One serine on the target, the first in a run of four, meets three different light-chain residues of the starting antibody Fv. The target is the energy transducer TonB from Sphingorhabdus, possibly just one domain of it. All structures and binding effects here are model predictions, so experiments could tell a different story.

Target sequence: MAMKPILYTGICAAMLCAAPCSASSAEGSGVASSVEAITADYPVRALREGRQGTVIVQVTVAPDGRPKSCLVSSSSGHADLDRAACTSAMRAGGFPPISAQAGERHYLRKAEFRIEE

Starting design: VH: QVQLVQSGAEVKKPGASVKVSCKASGYTFTGYFISWVRQAPGQGIEWMGWINTEEGDPNYAQKVQGRVTMTTDRSTSTAYMDLRSLRSDDTAVYYCARFLSPGRRGRRPGGNDWVWGQGTTVTVSS VL: DVVMTQSPLSLPVTLGQPASISCRSSQSLLLDPGNNLLNWFQQRPGQSPRRLIYKASNRDSGVPDRFSGSGSGTDFTLKISRVEAEDVGFYYCMQLLLRPYTFGGGTKVEIK

Modelled complex:
């Protein structure tokens, strides 16, 4: 039985839970520990010219999990890397549906652009 | 000696515009972003946005989107903040601040090295 | 918007005694383990703000070692181990993880 066991008041939810649950985890706008990483498409010119950095983006998501918009919350200092991070975050998905009563949610994602030696 | 020197105090009527300048010296202007913040009398500090000084790309807080324009002039190492359609609740001290974006990869000292200008008082009254 | 709540709002202290200022965020400011995007600023009377602490616990250059920052996630503290007369003024926390960047309401430190 794989339920969200933390206080599924109605039988800790039905036997429909697909995965084990943890009381310390939360989906949606908040990350309980650290900002989730994504793999972003490295812009060809940025890679060729050696631009690197970390971008933190804030994705606004409808309750059904559809991404609506993306803002850069922490810039890499390079506009092409920043745009690539938002584009990749919008396309990557991984935004679970939530209650329609919760409205829109904000998710943070980080994209690291690093050139390996 | 890093220094940000802002333009002088302004008194404006509602509906007017104000443009505050922020002249930077003592460092490479394009190596840091410029943030704009304001502090109304007896109130907290409100962030208005930042501008990428290398590319001239601004990023505005949603609350001021549509009324503010942030620009730079690299030849004079000067940032500008133009606030339009002034209201009495825009009365505040406006600050520019140099900072290094947290995501910027580099070897710069002091982490997110914030340095503030002296402030520009803008008073909007009938 | 991330709400930054400071306490106390007013902090009268005796010279040479410790002072402690709390800052709580409505959302976690943790970017990576050990890396919280939170700054502390000091604003002396009649002056512009000056940064004291970055990334929650790192003292800025030229800041006396009587200032220290601690905390992680949503709860942060600025401590002054022995308050001096020059420490009078307002202290603000600021988060830089989520847009818009937001500040705490401030804590006034004064000598009683």
């Amino acid at each position: 039985m794989a339920m969200k066991p933390i206080l599924y008041t109605g039988i800790c939810a039905a036997m429909l839970c697909a995965a084990p649950c943890s009381a310390s985890s939360a989906e949606g706008s908040g990350v309980a520990s650290s900002v989730e990483a994504i793999t972003a498409d490295y812009p060809v010119r940025a890679l060729r010219e050696g631009r690197q950095g970390t971008v933190i983006v804030q994705v606004t998501v409808a309750p059904d999990g559809r991404p609506k918009s993306c803002l850069v919350s922490s810039s890499s200092g390079h506009a092409d890397l920043d745009r690539a991070a938002c584009t990749s975050a919008m396309r990557a998905g991984g935004f679970p549906p939530i209650s329609a009563q919760a409205g829109e949610r904000h998710y943070l994602r980080k994209a690291e652009f690093r050139i390996e030696e | 000696q890093v220094q940000l020197v802002q333009s002088g105090a302004e008194v404006k009527k509602p509906g007017a515009s104000v443009k505050v300048s922020c002249k930077a010296s003592g460092y490479t202007f394009t190596g840091y972003f410029i943030s704009w913040v304001r502090q109304a009398p007896g109130q907290g500090i409100e962030w208005m946005g930042w501008i990428n000084t290398e590319e001239g790309d601004p990023n505005y807080a949603q609350k001021v989107q549509g009324r503010v324009t942030m620009t730079t002039d690299r030849s004079t190492s000067t940032a500008y903040m133009d606030l339009r359609s002034l209201r009495s609740d825009d009365t505040a001290v406006y600050y520019c601040a140099r900072f290094l974006s947290p995501g910027r990869r580099g070897r710069r000292p002091g982490g997110n090295d914030w340095v503030w200008g002296q402030g520009t008082t803008v008073t909007v009254s009938s | 918007d991330v709400v930054m709540t400071q306490s106390p709002l007013s902090l009268p202290v005796t010279l040479g005694q410790p002072a402690s200022i709390s800052c709580r965020s409505s959302q976690s400011l943790l970017l990576d383990p050990g890396n919280n995007l939170l700054n502390w600023f000091q604003q002396r009377p009649g002056q512009s703000p000056r940064r004291l602490i970055y990334k929650a616990s790192n003292r800025d250059s030229g800041v006396p070692d009587r200032f220290s920052g601690s905390g992680s996630g949503t709860d942060f503290t600025l401590k002054i181990s022995r308050v001096e007369a020059e420490d009078v003024g307002f202290y603000y926390c600021m988060q830089l993880l989520l847009r818009p960047y937001t500040f705490g309401g401030g804590t006034k430190v004064e000598i009683k």

Numbering is sequential along each chain, which makes that serine target Ser73. Each trial is compared with the parent, meaning the best design so far.

## Trial 1: heavy-chain 103

Heavy-chain Gly103Asn, in CDR-H3, is predicted to impair binding. The glycine only grazes target Ser76. Asparagine brushes target Gly53 and Ser76 without gaining a firm contact, while light-chain Leu30 loses its packing on target Ser34. The loop may need glycine's small size or backbone freedom here.

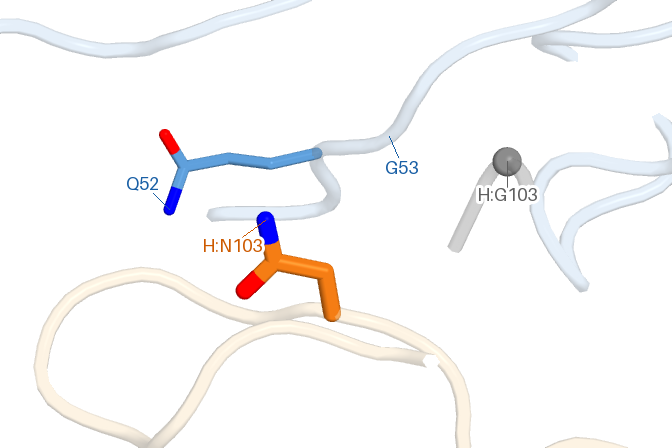
Heavy-chain Gly103Asn near target Gln52 and Gly53, with the old binder laid onto the new pose (old side chain gray, new one orange, target residues blue). Only one of the repeated predictions is pictured each time, with dashes for its possible hydrogen bonds; the description keeps to bonds found in a majority of the models.

## Trial 2: heavy-chain 57 and light-chain 28

Heavy-chain Asp57Pro with light-chain Ser28Arg is far inferior by the score. In the parent, the CDR-H2 aspartate has no consistent target contact and the CDR-L1 serine just skims target Ser33. The variant cannot be placed on the target with confidence. Proline could distort its loop, or arginine could crowd the interface, but the two effects cannot be separated.

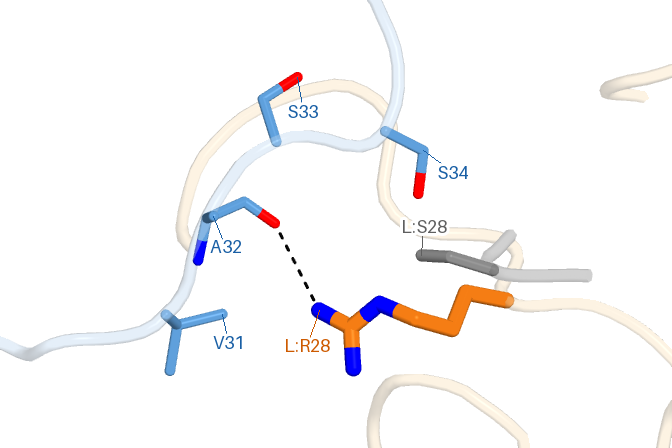
Light-chain Ser28Arg with target Val31, Ala32, Ser33 and Ser34.

## Trial 3: light-chain 37

Light-chain Leu37Ile, in CDR-L1, is predicted to impair binding severely. The leucine makes only marginal contact with target Ile56, yet isoleucine leaves no reliable pose. So small a contact does not explain the result. Possibly isoleucine, which branches closer to the backbone, disturbs the loop's shape.

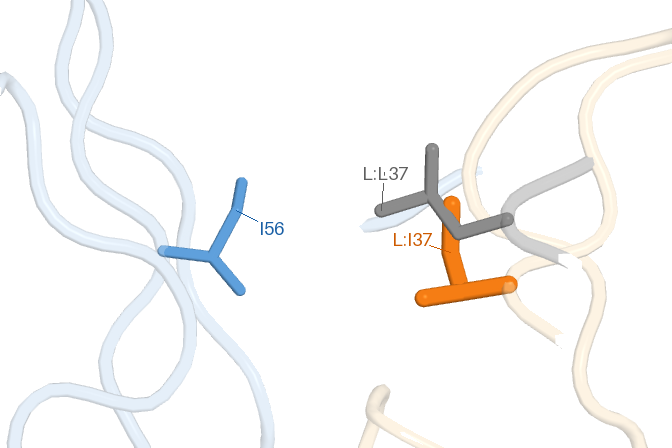
Light-chain Leu37Ile with target Ile56.

## Trial 4: light-chain 97

With light-chain Leu97Tyr, the design is far inferior by the score. This CDR-L3 leucine rests on a hydrophobic patch of target Val35, Ile56 and Leu108, and its backbone hydrogen-bonds to target Ser73. With tyrosine, no convincing complex emerges. A long, rigid ring with a polar tip probably fits poorly where the compact leucine sits.

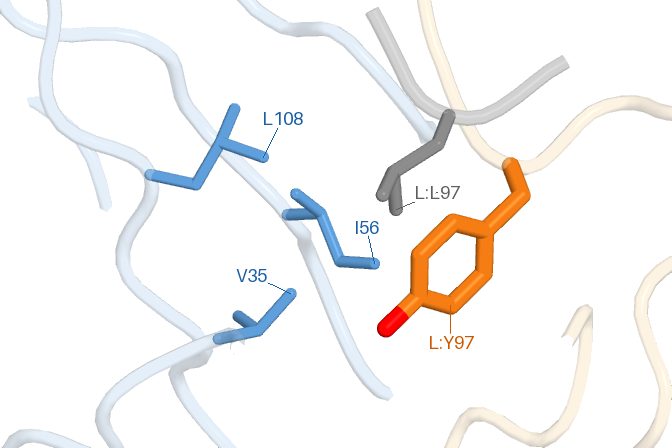
Light-chain Leu97Tyr with target Val35, Ile56 and Leu108.

## Trial 5: heavy-chain 104

Heavy-chain Arg104Gln, in CDR-H3, is predicted to improve binding. The arginine has no lasting contact with the target, whereas glutamine packs against target Ser76 and Gly77. That loop presents mostly backbone and small polar groups, which plausibly suit a shorter, neutral amide. This design becomes the parent.

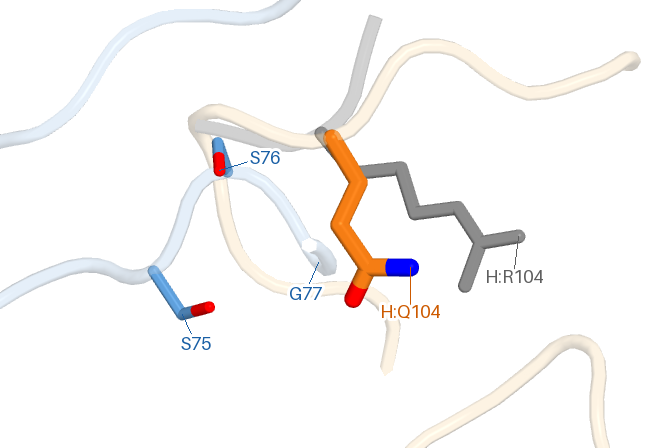
Heavy-chain Arg104Gln with target Ser75, Ser76 and Gly77.

## Trial 6: heavy-chain 104

Heavy-chain Gln104Phe is inferior by the score. Glutamine's packing on target Ser76 and Gly77 gives way to glancing contacts with those two and target Ser75. Light-chain Leu30 picks up target Ala32, evidently without making up the difference. An aromatic ring seems to find little to rest on in this polar loop, and the glutamine stays.

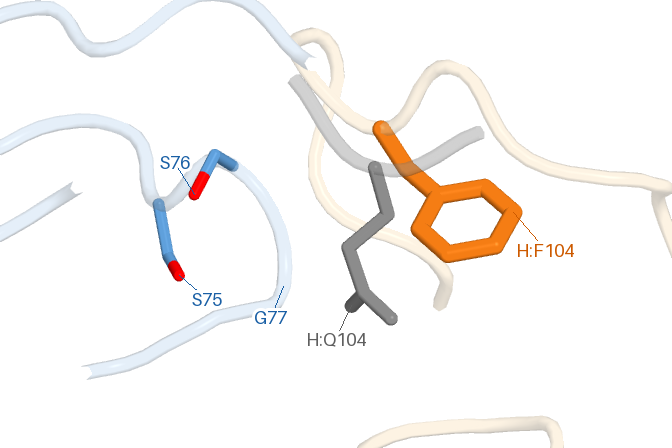
Heavy-chain Gln104Phe with target Ser75, Ser76 and Gly77.

## Trial 7: heavy-chain 105 and light-chain 96

Together, heavy-chain Arg105Pro and light-chain Leu96Tyr are predicted to improve binding. The CDR-H3 arginine packs on and hydrogen-bonds to target Gln52, but also lies near the like charge of target Arg114. Proline gives up the hydrogen bond, removes that charge and packs on target Gln52 and Gly53. In CDR-L3, both leucine and tyrosine only skim target Ser73.

Relief of repulsion and a stiffer CDR-H3 are reasonable explanations, but neither change is tested alone, so the credit belongs to the pair. Both carry forward.

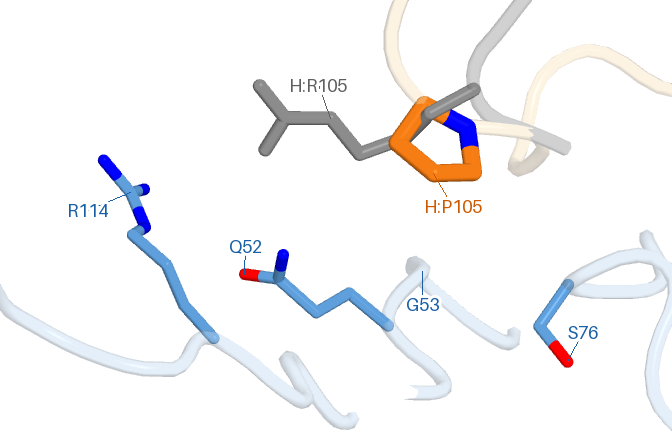
Heavy-chain Arg105Pro with target Gln52, Gly53, Ser76 and Arg114.

## Trial 8: light-chain 98

Light-chain Leu98Phe, in CDR-L3, comes out superior by the score. Both side chains pack on target Leu108, so no new partner accounts for the gain. The broader ring may simply cover that hydrophobic side chain more fully. Phenylalanine joins the parent.

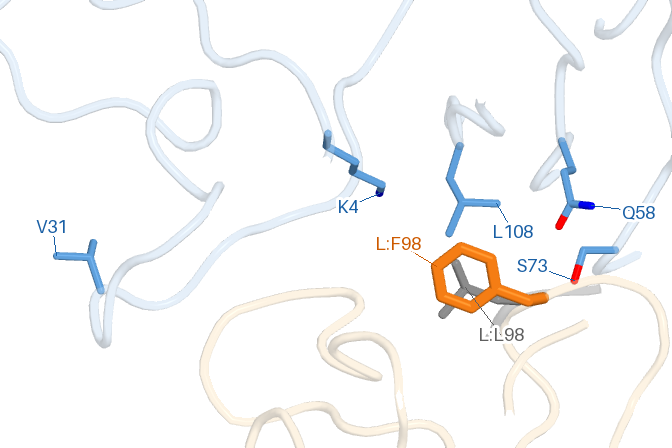
Light-chain Leu98Phe with target Lys4, Val31, Gln58, Ser73 and Leu108.

## Trial 9: light-chain 32

Light-chain Asp32Glu, in CDR-L1, leaves predicted binding about the same. Either acid forms a salt bridge with target Lys110, whose flexible side chain can presumably accommodate the extra methylene. The parent keeps its aspartate.

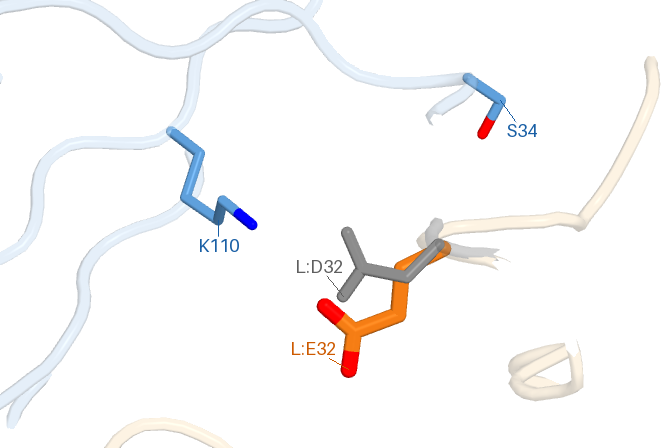
Light-chain Asp32Glu with target Ser34 and Lys110.

## Trial 10: light-chain 99

Light-chain Arg99Asn, in CDR-L3, is roughly level with the parent by the score. Like arginine, asparagine packs on target Leu71 and Ser73, hydrogen-bonds to the backbone of target Val72, and uses its own backbone to bond to target Gln58.

Packing on target Val72 is lost, while new hydrogen bonds link heavy-chain Asn59 to that residue and light-chain Ser28 to target Ala32 and Ser34. The positive charge appears dispensable, but the change brings no net gain and is not kept.

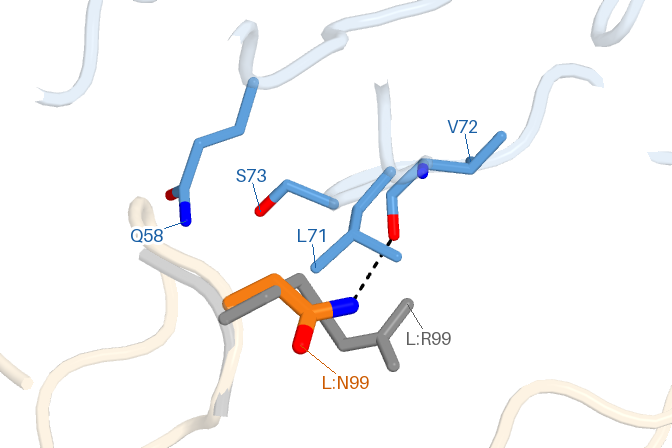
Light-chain Arg99Asn with target Gln58, Leu71, Val72 and Ser73.

## Trial 11: heavy-chain 101 and light-chain 33

Combining heavy-chain Ser101Asn with light-chain Pro33Ser is predicted to impair binding greatly. The CDR-H3 serine sits against target Ser75 and hydrogen-bonds to its backbone, while the CDR-L1 proline only grazes target Ser34. The variant has no dependable pose. Asparagine may be too large for that close approach, or losing proline may loosen CDR-L1, and either or both could be responsible.

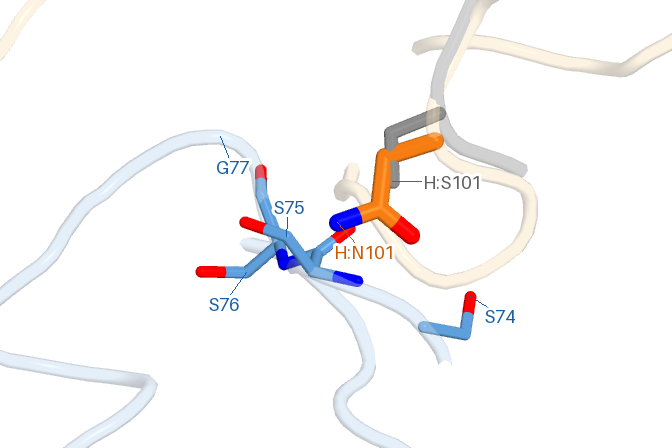
Heavy-chain Ser101Asn with target Ser74, Ser75, Ser76 and Gly77, the variant laid onto the parent's pose.

## Trial 12: light-chain 97

Light-chain Leu97Ser is far inferior by the score. Serine keeps the backbone hydrogen bond to target Ser73 but loses leucine's packing on target Val35 and Leu108. Heavy-chain Trp50 also loses contact with target Val72. Taken with the tyrosine result, this suggests that the position needs a hydrophobic side chain of about leucine's size, and that the backbone bond alone is not enough.

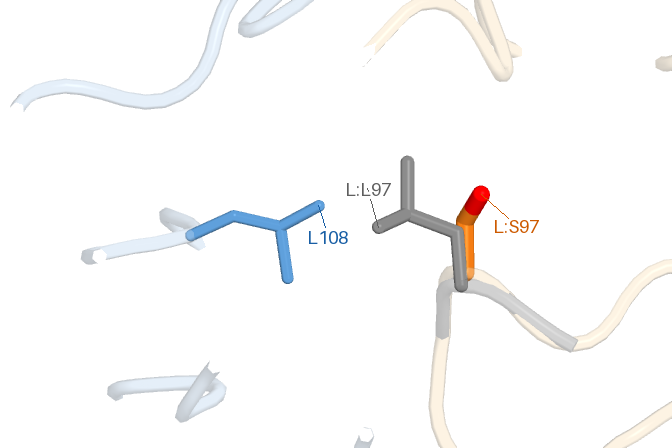
Light-chain Leu97Ser with target Leu108, the old binder laid onto the new pose.

## Trial 13: light-chain 30

Light-chain Leu30Gln, in CDR-L1, makes little difference to predicted binding. Leucine packs on target Ala32 and Ser33, while glutamine only brushes those two and target Val35. This packing against small loop residues apparently contributes little. The parent is unchanged.

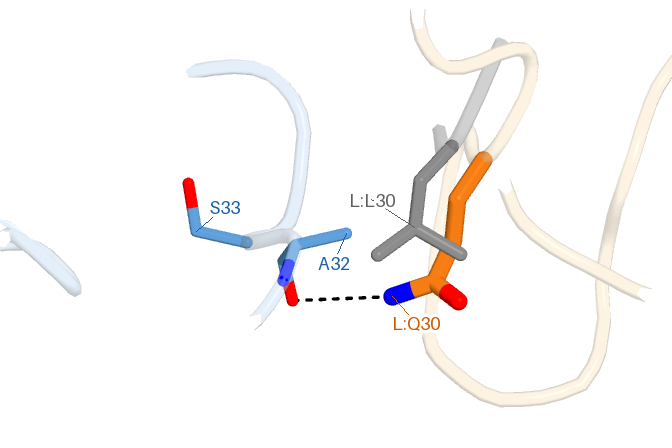
Light-chain Leu30Gln with target Ala32 and Ser33.

## Trial 14: heavy-chain 103 and light-chain 98

Heavy-chain Gly103Ser with light-chain Phe98Leu is predicted to impair binding. In this parent, the glycine forms backbone-to-backbone hydrogen bonds with target Thr54 and Ser75. Serine replaces them with packing on target Thr54 and Ser74 and hydrogen bonds to the latter. The light-chain leucine still packs on target Leu108.

Elsewhere, heavy-chain Asp57 gains target Ala79, but heavy-chain Pro105 loses target Gln52 and Gly53, and light-chain Leu31 loses target Ile56. Undoing the favorable change from trial 8 probably costs something, so the serine's share is uncertain, although a preference for glycine would agree with trial 1.

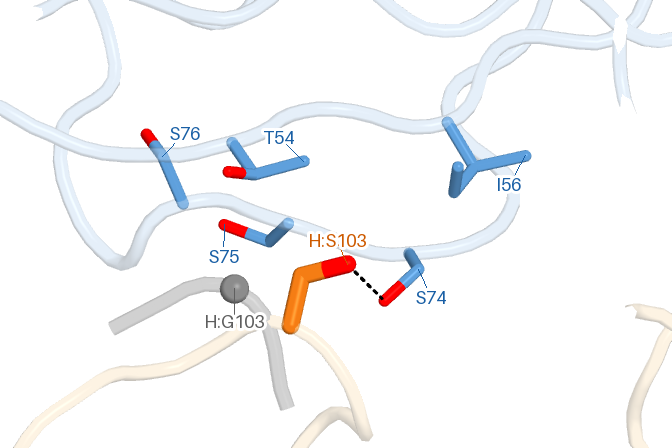
Heavy-chain Gly103Ser with target Thr54, Ile56, Ser74, Ser75 and Ser76.

The best design overall is the one from trial 8, carrying heavy-chain Arg104Gln and Arg105Pro with light-chain Leu96Tyr and Leu98Phe. It is far superior to the start by the score, and its interface is predicted with confidence.

Final design: VH: QVQLVQSGAEVKKPGASVKVSCKASGYTFTGYFISWVRQAPGQGIEWMGWINTEEGDPNYAQKVQGRVTMTTDRSTSTAYMDLRSLRSDDTAVYYCARFLSPGQPGRRPGGNDWVWGQGTTVTVSS VL: DVVMTQSPLSLPVTLGQPASISCRSSQSLLLDPGNNLLNWFQQRPGQSPRRLIYKASNRDSGVPDRFSGSGSGTDFTLKISRVEAEDVGFYYCMQYLFRPYTFGGGTKVEIK

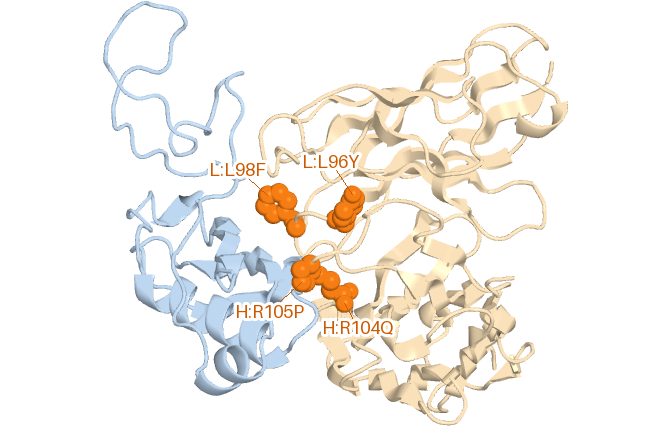
The whole final complex, with the target in pale blue, the binder in pale orange and the side chains that differ from the start as orange spheres.

For this target, the predictions favor hydrophobic cover over target Val35, Ile56 and Leu108. That means leucine at light-chain 97 and phenylalanine at 98, with light-chain Leu31 alongside, though that residue is never varied. Either acid at light-chain 32 pairs with target Lys110, and either arginine or asparagine at light-chain 99 bonds to the backbone of target Val72.

Along target Ser73 to Gly77, the favored design fits closely and hydrogen-bonds to exposed backbone through light-chain Tyr101 and heavy-chain Asn52, Ser101 and Gly103. Heavy-chain Phe33 and Trp50 pack on the same stretch. Glutamine is preferred at heavy-chain 104, and proline at 105 is supported in combination with light-chain Tyr96.

The predictions argue against tyrosine or serine at light-chain 97, isoleucine at light-chain 37, asparagine at heavy-chain 103, and arginine or phenylalanine at heavy-chain 104. More tentatively, they discourage positive charge near target Arg114 and the paired changes of trials 2 and 11, where the individual effects remain unknown.